Scientist: A binder for this YbjN domain-containing protein must cover greasy side chains while satisfying the polar groups among them. What chemistry does both?

The target is: MQDCPELHPEIARLNGLLPDADAPAMFLTKEATPYVTPARVADFFTGIGLVDVPVRGHRVHVADHGVPVDLTVTDEYLVYELIMEAPNAQIERASDNPYITAILDDGKLIVRTAALIGAGMTDEQLNQFLNLSITQTREAMRIILG

The starting minibinder is: SIMEKVIDYLEELGLSYEIEPVNGNIVIVAVYNNAIIVVVYLYEDGEVTFTLYVSNPDKEEDLKLARKIYKKLPELQEEHEKLMKKLKLKR

Colleague: Initially, binder L52 and V54 pair backbones with target L116 and A114, strand against strand. All structures and outcomes here are computed predictions, with no binding measured.

Scientist: Do S to I at position 1, L to Y at position 52 and Q to A at position 77 tighten binding?

Colleague: No, predicted binding is far weaker, with no reliable pose. Only binder L52 had steady contact, against target L116. Tyrosine may crowd that strand pairing.

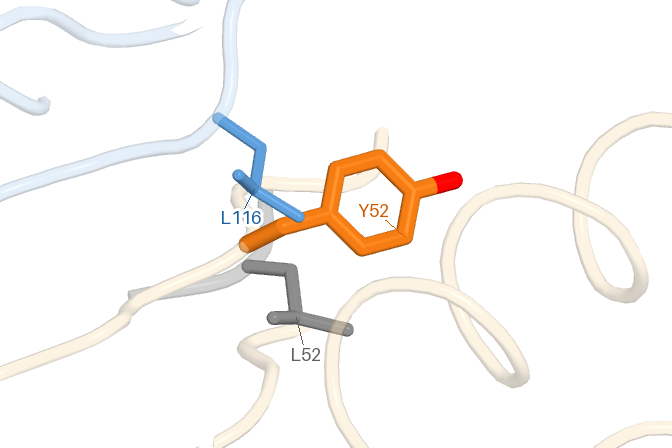
L to Y at position 52 beside target L116, with the old side chain gray, the new orange and target residues blue. Throughout, dashed lines are the polar contacts of just the one model drawn; the text counts only contacts that most of the models share.

Scientist: Are K to R at position 5, I to E at position 37 and G to D at position 46 harmful or helpful?

Colleague: Very harmful, as modelled. Binder strand residue 37 gains a hydrogen bond to target Y99 but leaves P98. This greasy patch probably disfavors charge. The other positions make no steady contact.

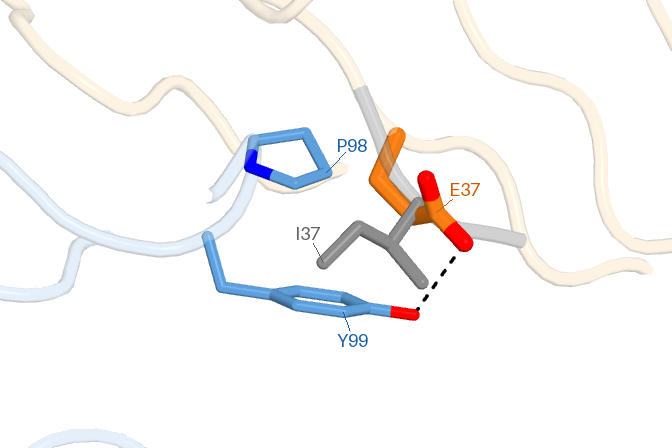
I to E at position 37, with target P98 and Y99.

Scientist: Will Y to Q at position 43, D to N at position 45 and E to L at position 61 worsen binding?

Colleague: Yes, greatly, in the prediction. Only binder Y43 had steady contact, hydrogen bonding from its strand to target E124. Without a dependable pose, the cause is unclear.

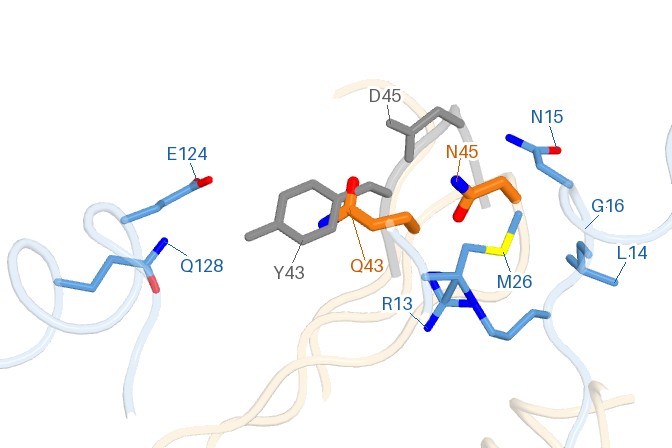
Y to Q at position 43 and D to N at position 45, overlaid on the earlier pose near target M26 and E124.

Scientist: How do T to N at position 49, D to W at position 58 and R to K at position 67 affect the bound state?

Colleague: It is predicted to be destabilised. Binder K67 keeps the salt bridge to target E76, and binder N49 only grazes the surface. Loop residue 58 loses its salt bridge to target R112, a plausible cost.

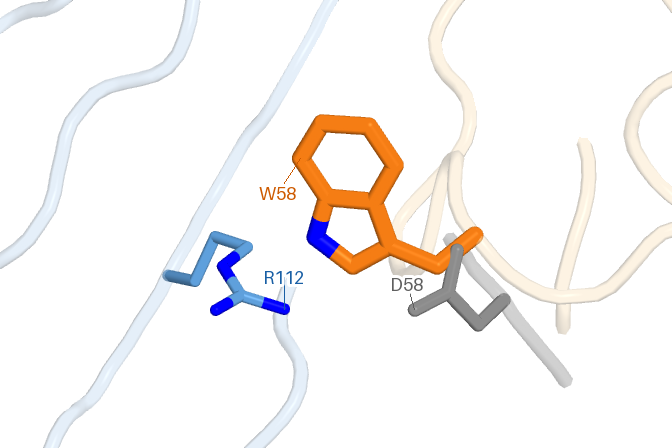
D to W at position 58, with target R112.

Scientist: Is binding enhanced by T to L at position 49, T to D at position 51 and L to K at position 65?

Colleague: Yes, predicted binding is greatly enhanced, making this the best design so far. Both strand threonines hardly reached the target. In a shifted pose, binder L49 rests against target F27 and Q125, and binder D51 hydrogen bonds to that glutamine. Greasy cover beside a polar bond may explain the gain; position 65 has no steady contact. All three changes carry forward.

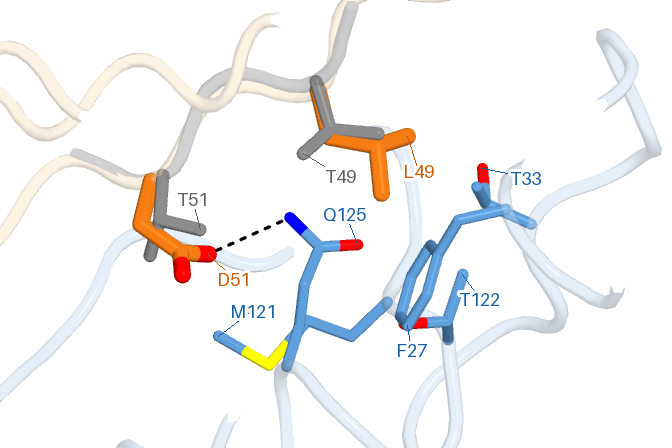
T to L at position 49 and T to D at position 51 near target F27 and Q125, with the old binder overlaid on the new pose.

Scientist: Do N to D at position 23, L to I at position 52 and S to L at position 55 tighten that design's binding?

Colleague: No, predicted binding is weaker. Strand pairing survives, but binder loop residue 23 leaves target D20. In another loop, binder L55 adds packing yet cannot replace serine's side-chain hydrogen bond to target T101.

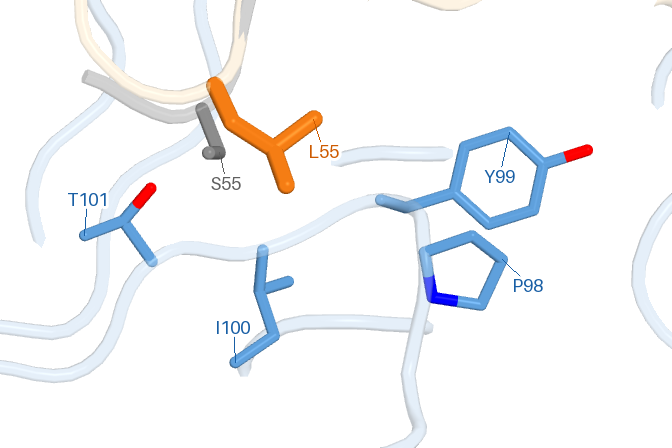
S to L at position 55, with target P98 through T101.

Scientist: Do V to P at position 22, D to S at position 51 and V to K at position 54 help or harm?

Colleague: They greatly harm the modelled complex. Binder residue 22 leaves target N15 and L18, while binder S51 still bonds to target Q125 but stops packing there. Proline may distort its strand, and lysine brings charge against greasy target L116.

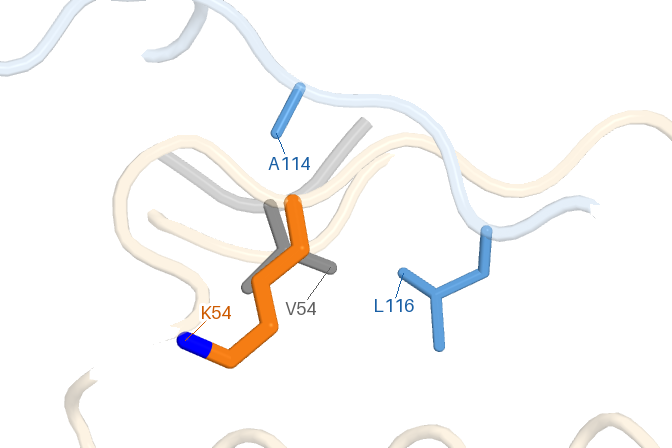
V to K at position 54, with target A114 and L116.

Scientist: Is binding worse with Y to F at position 41, L to I at position 49 and R to K at position 67?

Colleague: Yes, it is predicted to be worse. Lacking a hydroxyl, binder strand residue 41 loses its bond to target Q128, and residue 49 leaves target F27. Lysine preserves the salt bridge.

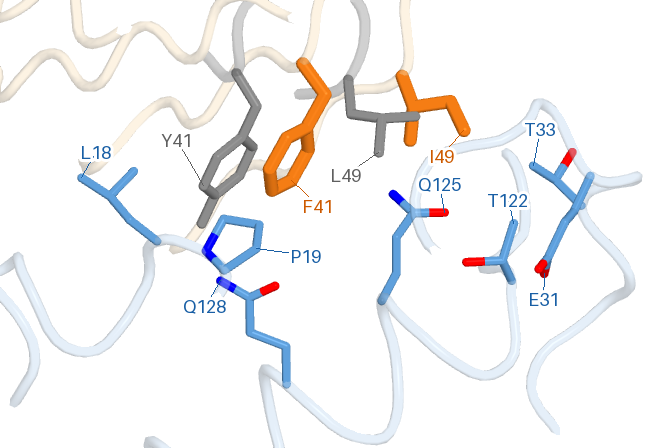
L to I at position 49 and Y to F at position 41, near target P19, Q125 and Q128.

Scientist: What happens to the bound state with E to Y at position 18, Y to Q at position 53 and Y to H at position 70?

Colleague: It is strongly destabilised in the prediction, with no credible pose. Binder Y53 lay against target Y99, A115, F129 and L132, while binder Y70 reached from a helix to bond with target backbone. Shorter polar replacements may do neither job.

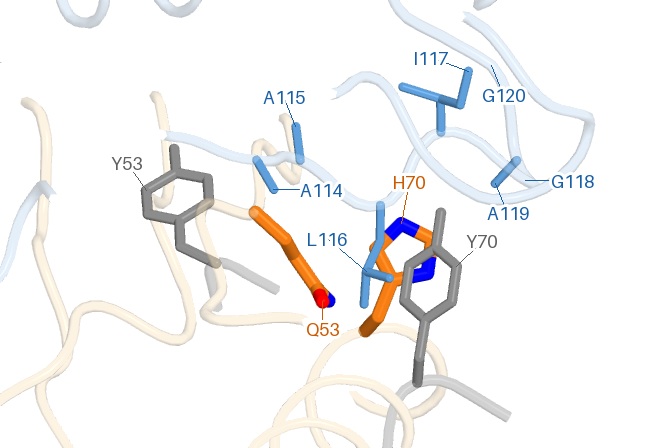
Y to Q at position 53 and Y to H at position 70, with target A114 through G120.

Scientist: Do V to I at position 29, V to S at position 48 and D to L at position 51 enhance binding?

Colleague: No, computed binding is greatly diminished, and placement is uncertain. Leucine cannot make binder D51's hydrogen bond to target Q125, though the other strand changes may contribute.

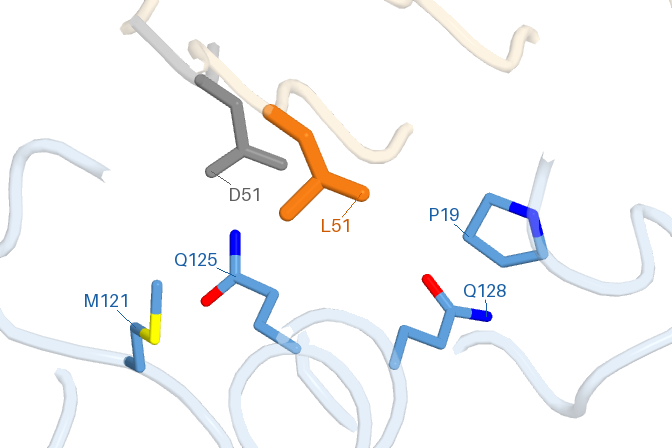
D to L at position 51, near target M121 and Q125.

Scientist: Is binding tighter with V to A at position 27, Y to F at position 41 and F to M at position 50?

Colleague: No, it is predicted to be far weaker. Binder F41 again lacks the bond to target Q128. Binder M50 retains its backbone bond to target Q125, so contacts explain little of this large drop.

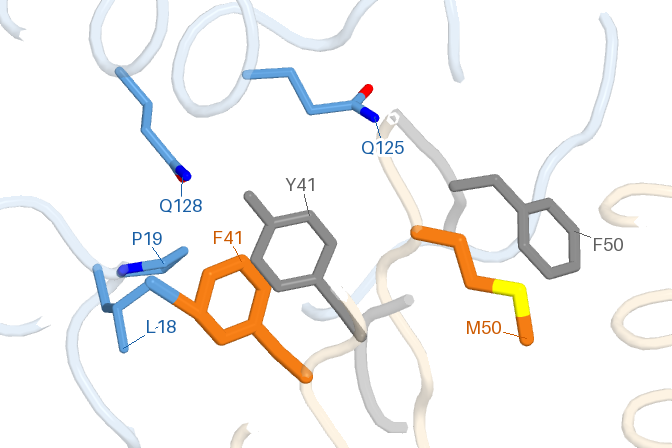
Y to F at position 41 and F to M at position 50, near target Q125 and Q128.

Scientist: Are Y to V at position 43, D to A at position 51 and Y to A at position 53 helpful or harmful?

Colleague: Very harmful, by prediction, leaving no trustworthy pose. These binder strand residues engaged target F27, Q125 and the patch around F129, respectively. Trimming them probably removes too much interface.

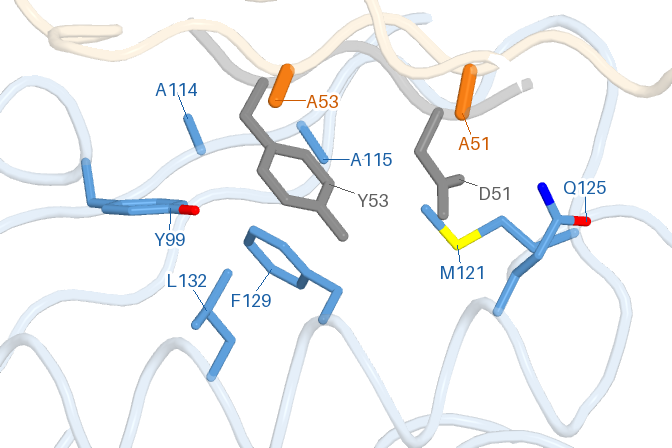
Y to A at position 53 and D to A at position 51, overlaid on the earlier pose near target Y99, Q125 and F129.

Scientist: Will E to T at position 18, Y to Q at position 41 and Y to F at position 43 weaken binding?

Colleague: No, predicted binding is about equal, and the changes are not kept. All three strand positions lose steady contact, including the bond to target Q128. That bond seems dispensable, so its loss alone hardly explains the earlier trials.

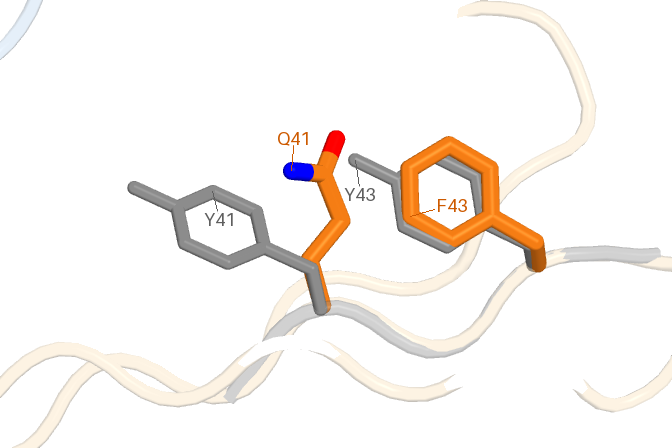
Y to Q at position 41 and Y to F at position 43, with the old binder overlaid on the new pose.

Scientist: How does the bound state respond to D to M at position 45, F to L at position 50 and Y to H at position 70?

Colleague: The modelled state is strongly destabilised. Binder loop residue M45 gains packing against target L28, but binder H70 loses tyrosine's bonds to the backbone of target L116, G118 and A119. Histidine may be too short.

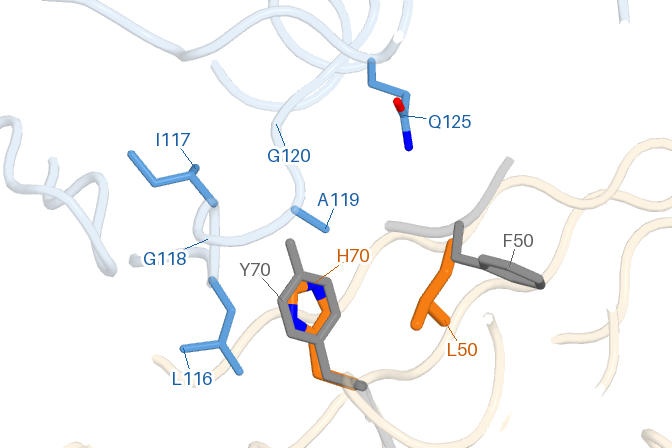
Y to H at position 70 and F to L at position 50, near target L116, G118, A119 and Q125.

Scientist: Is binding enhanced by E to K at position 47, V to E at position 54 and R to K at position 67?

Colleague: No, expected binding falls sharply, with no convincing pose. Binder E47 lay against target K30, so lysine may be repelled. Binder E54 also puts charge into the paired strand.

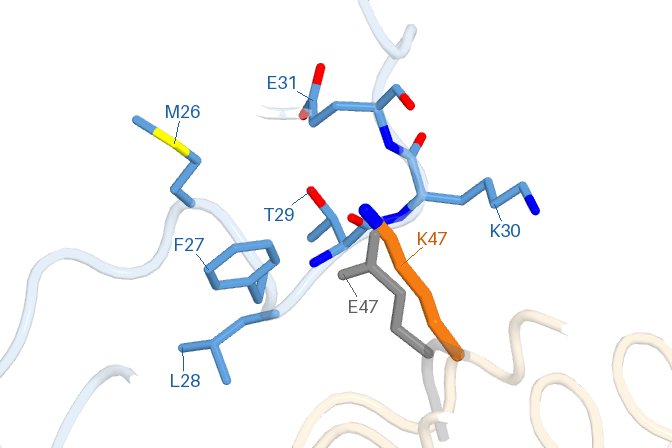
E to K at position 47, overlaid on the earlier pose near target T29 and K30.

Scientist: Do E to P at position 18, L to F at position 52 and R to V at position 67 tighten binding?

Colleague: No, predicted binding is far weaker. Binder V67 loses the salt bridge to target E76, and proline leaves target H8. Binder F52 still pairs with target L116, but binder Y70 loses its bond there, perhaps through crowding.

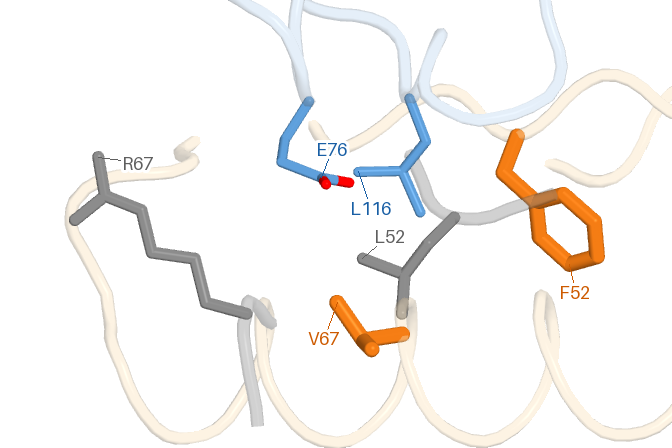
L to F at position 52 and R to V at position 67, with target E76 and L116.

Scientist: Do F to Y at position 50, D to H at position 51 and S to V at position 55 harm or help?

Colleague: They do great harm in the prediction, leaving placement unresolved. Histidine may fit poorly against target Q125, and valine lacks the hydroxyl that bonded to target T101.

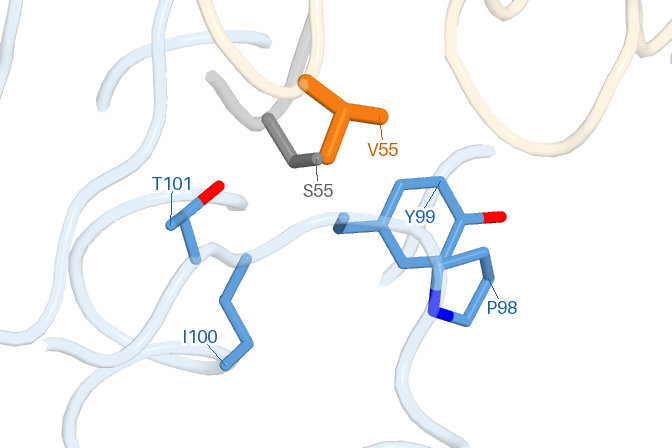
S to V at position 55, with target P98 through T101.

Scientist: Is binding worse with E to S at position 47, V to I at position 54 and S to A at position 55?

Colleague: No, it is computed to be about equal, so the best design so far stands. Binder A55 loses its bonds to target T101, while binder I54 adds packing against target A114, possibly compensating. Binder S47 still touches target K30.

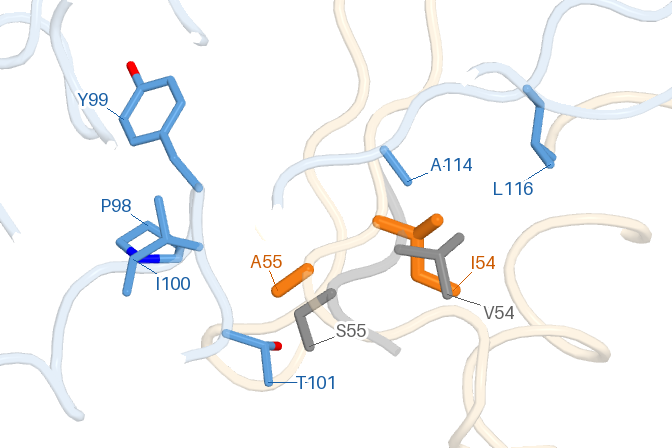
S to A at position 55 and V to I at position 54, near target I100, T101 and A114.

Scientist: How do S to E at position 16, F to V at position 50 and L to V at position 52 affect the bound state?

Colleague: It is predicted to be stabilised, and all three are kept. Binder strand residue 16, previously without steady contact, hydrogen bonds to target H8. The valines preserve backbone bonds to target Q125 and L116 and may favor the strand's shape. No single change can take the credit.

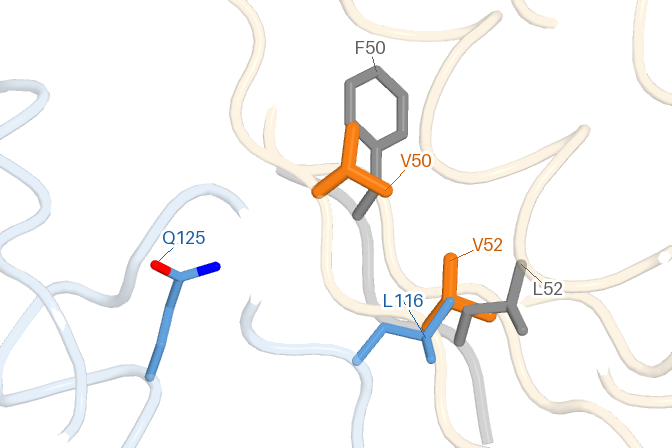
L to V at position 52 and F to V at position 50, with target L116 and Q125.

Scientist: Which design is best overall?

Colleague: That one, combining the changes at positions 49, 51 and 65 with those at 16, 50 and 52. It is predicted to bind far better than the start, with a confidently modelled interface.

Its sequence is: SIMEKVIDYLEELGLEYEIEPVNGNIVIVAVYNNAIIVVVYLYEDGEVLVDVYVSNPDKEEDLKKARKIYKKLPELQEEHEKLMKKLKLKR

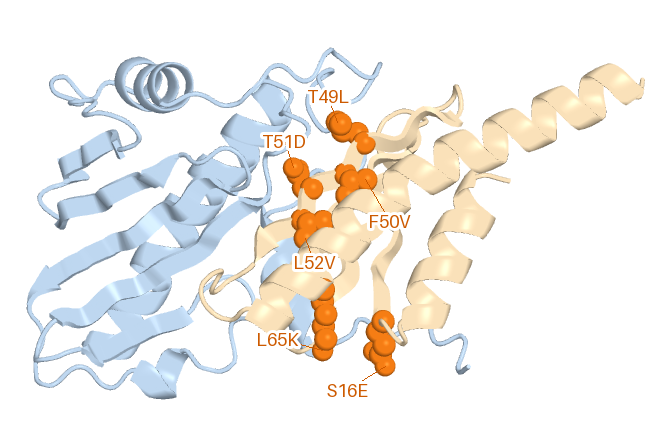
The final complex, with the target pale blue, the binder pale orange and side chains that differ from the start as orange spheres.

Scientist: What does this target want from a binder?

Colleague: The predictions favor a binder strand pairing with target A114 and L116 through modest aliphatic residues at positions 54 and 52. Alongside, they favor binder L49 and D51 against target Q125, and aromatic binder Y53 against target Y99, F129 and L132. Around that core, they favor greasy binder I37, a small residue at 55, binder Y70 reaching target backbone, and salt bridges from binder D58 and R67 to target R112 and E76.

Since changes came in groups, individual preferences are inferences. The predictions argue against aromatics at binder position 52, charge at 37 or 54, lysine at 47, bulk at 55, and shortening the tyrosines at 53 and 70.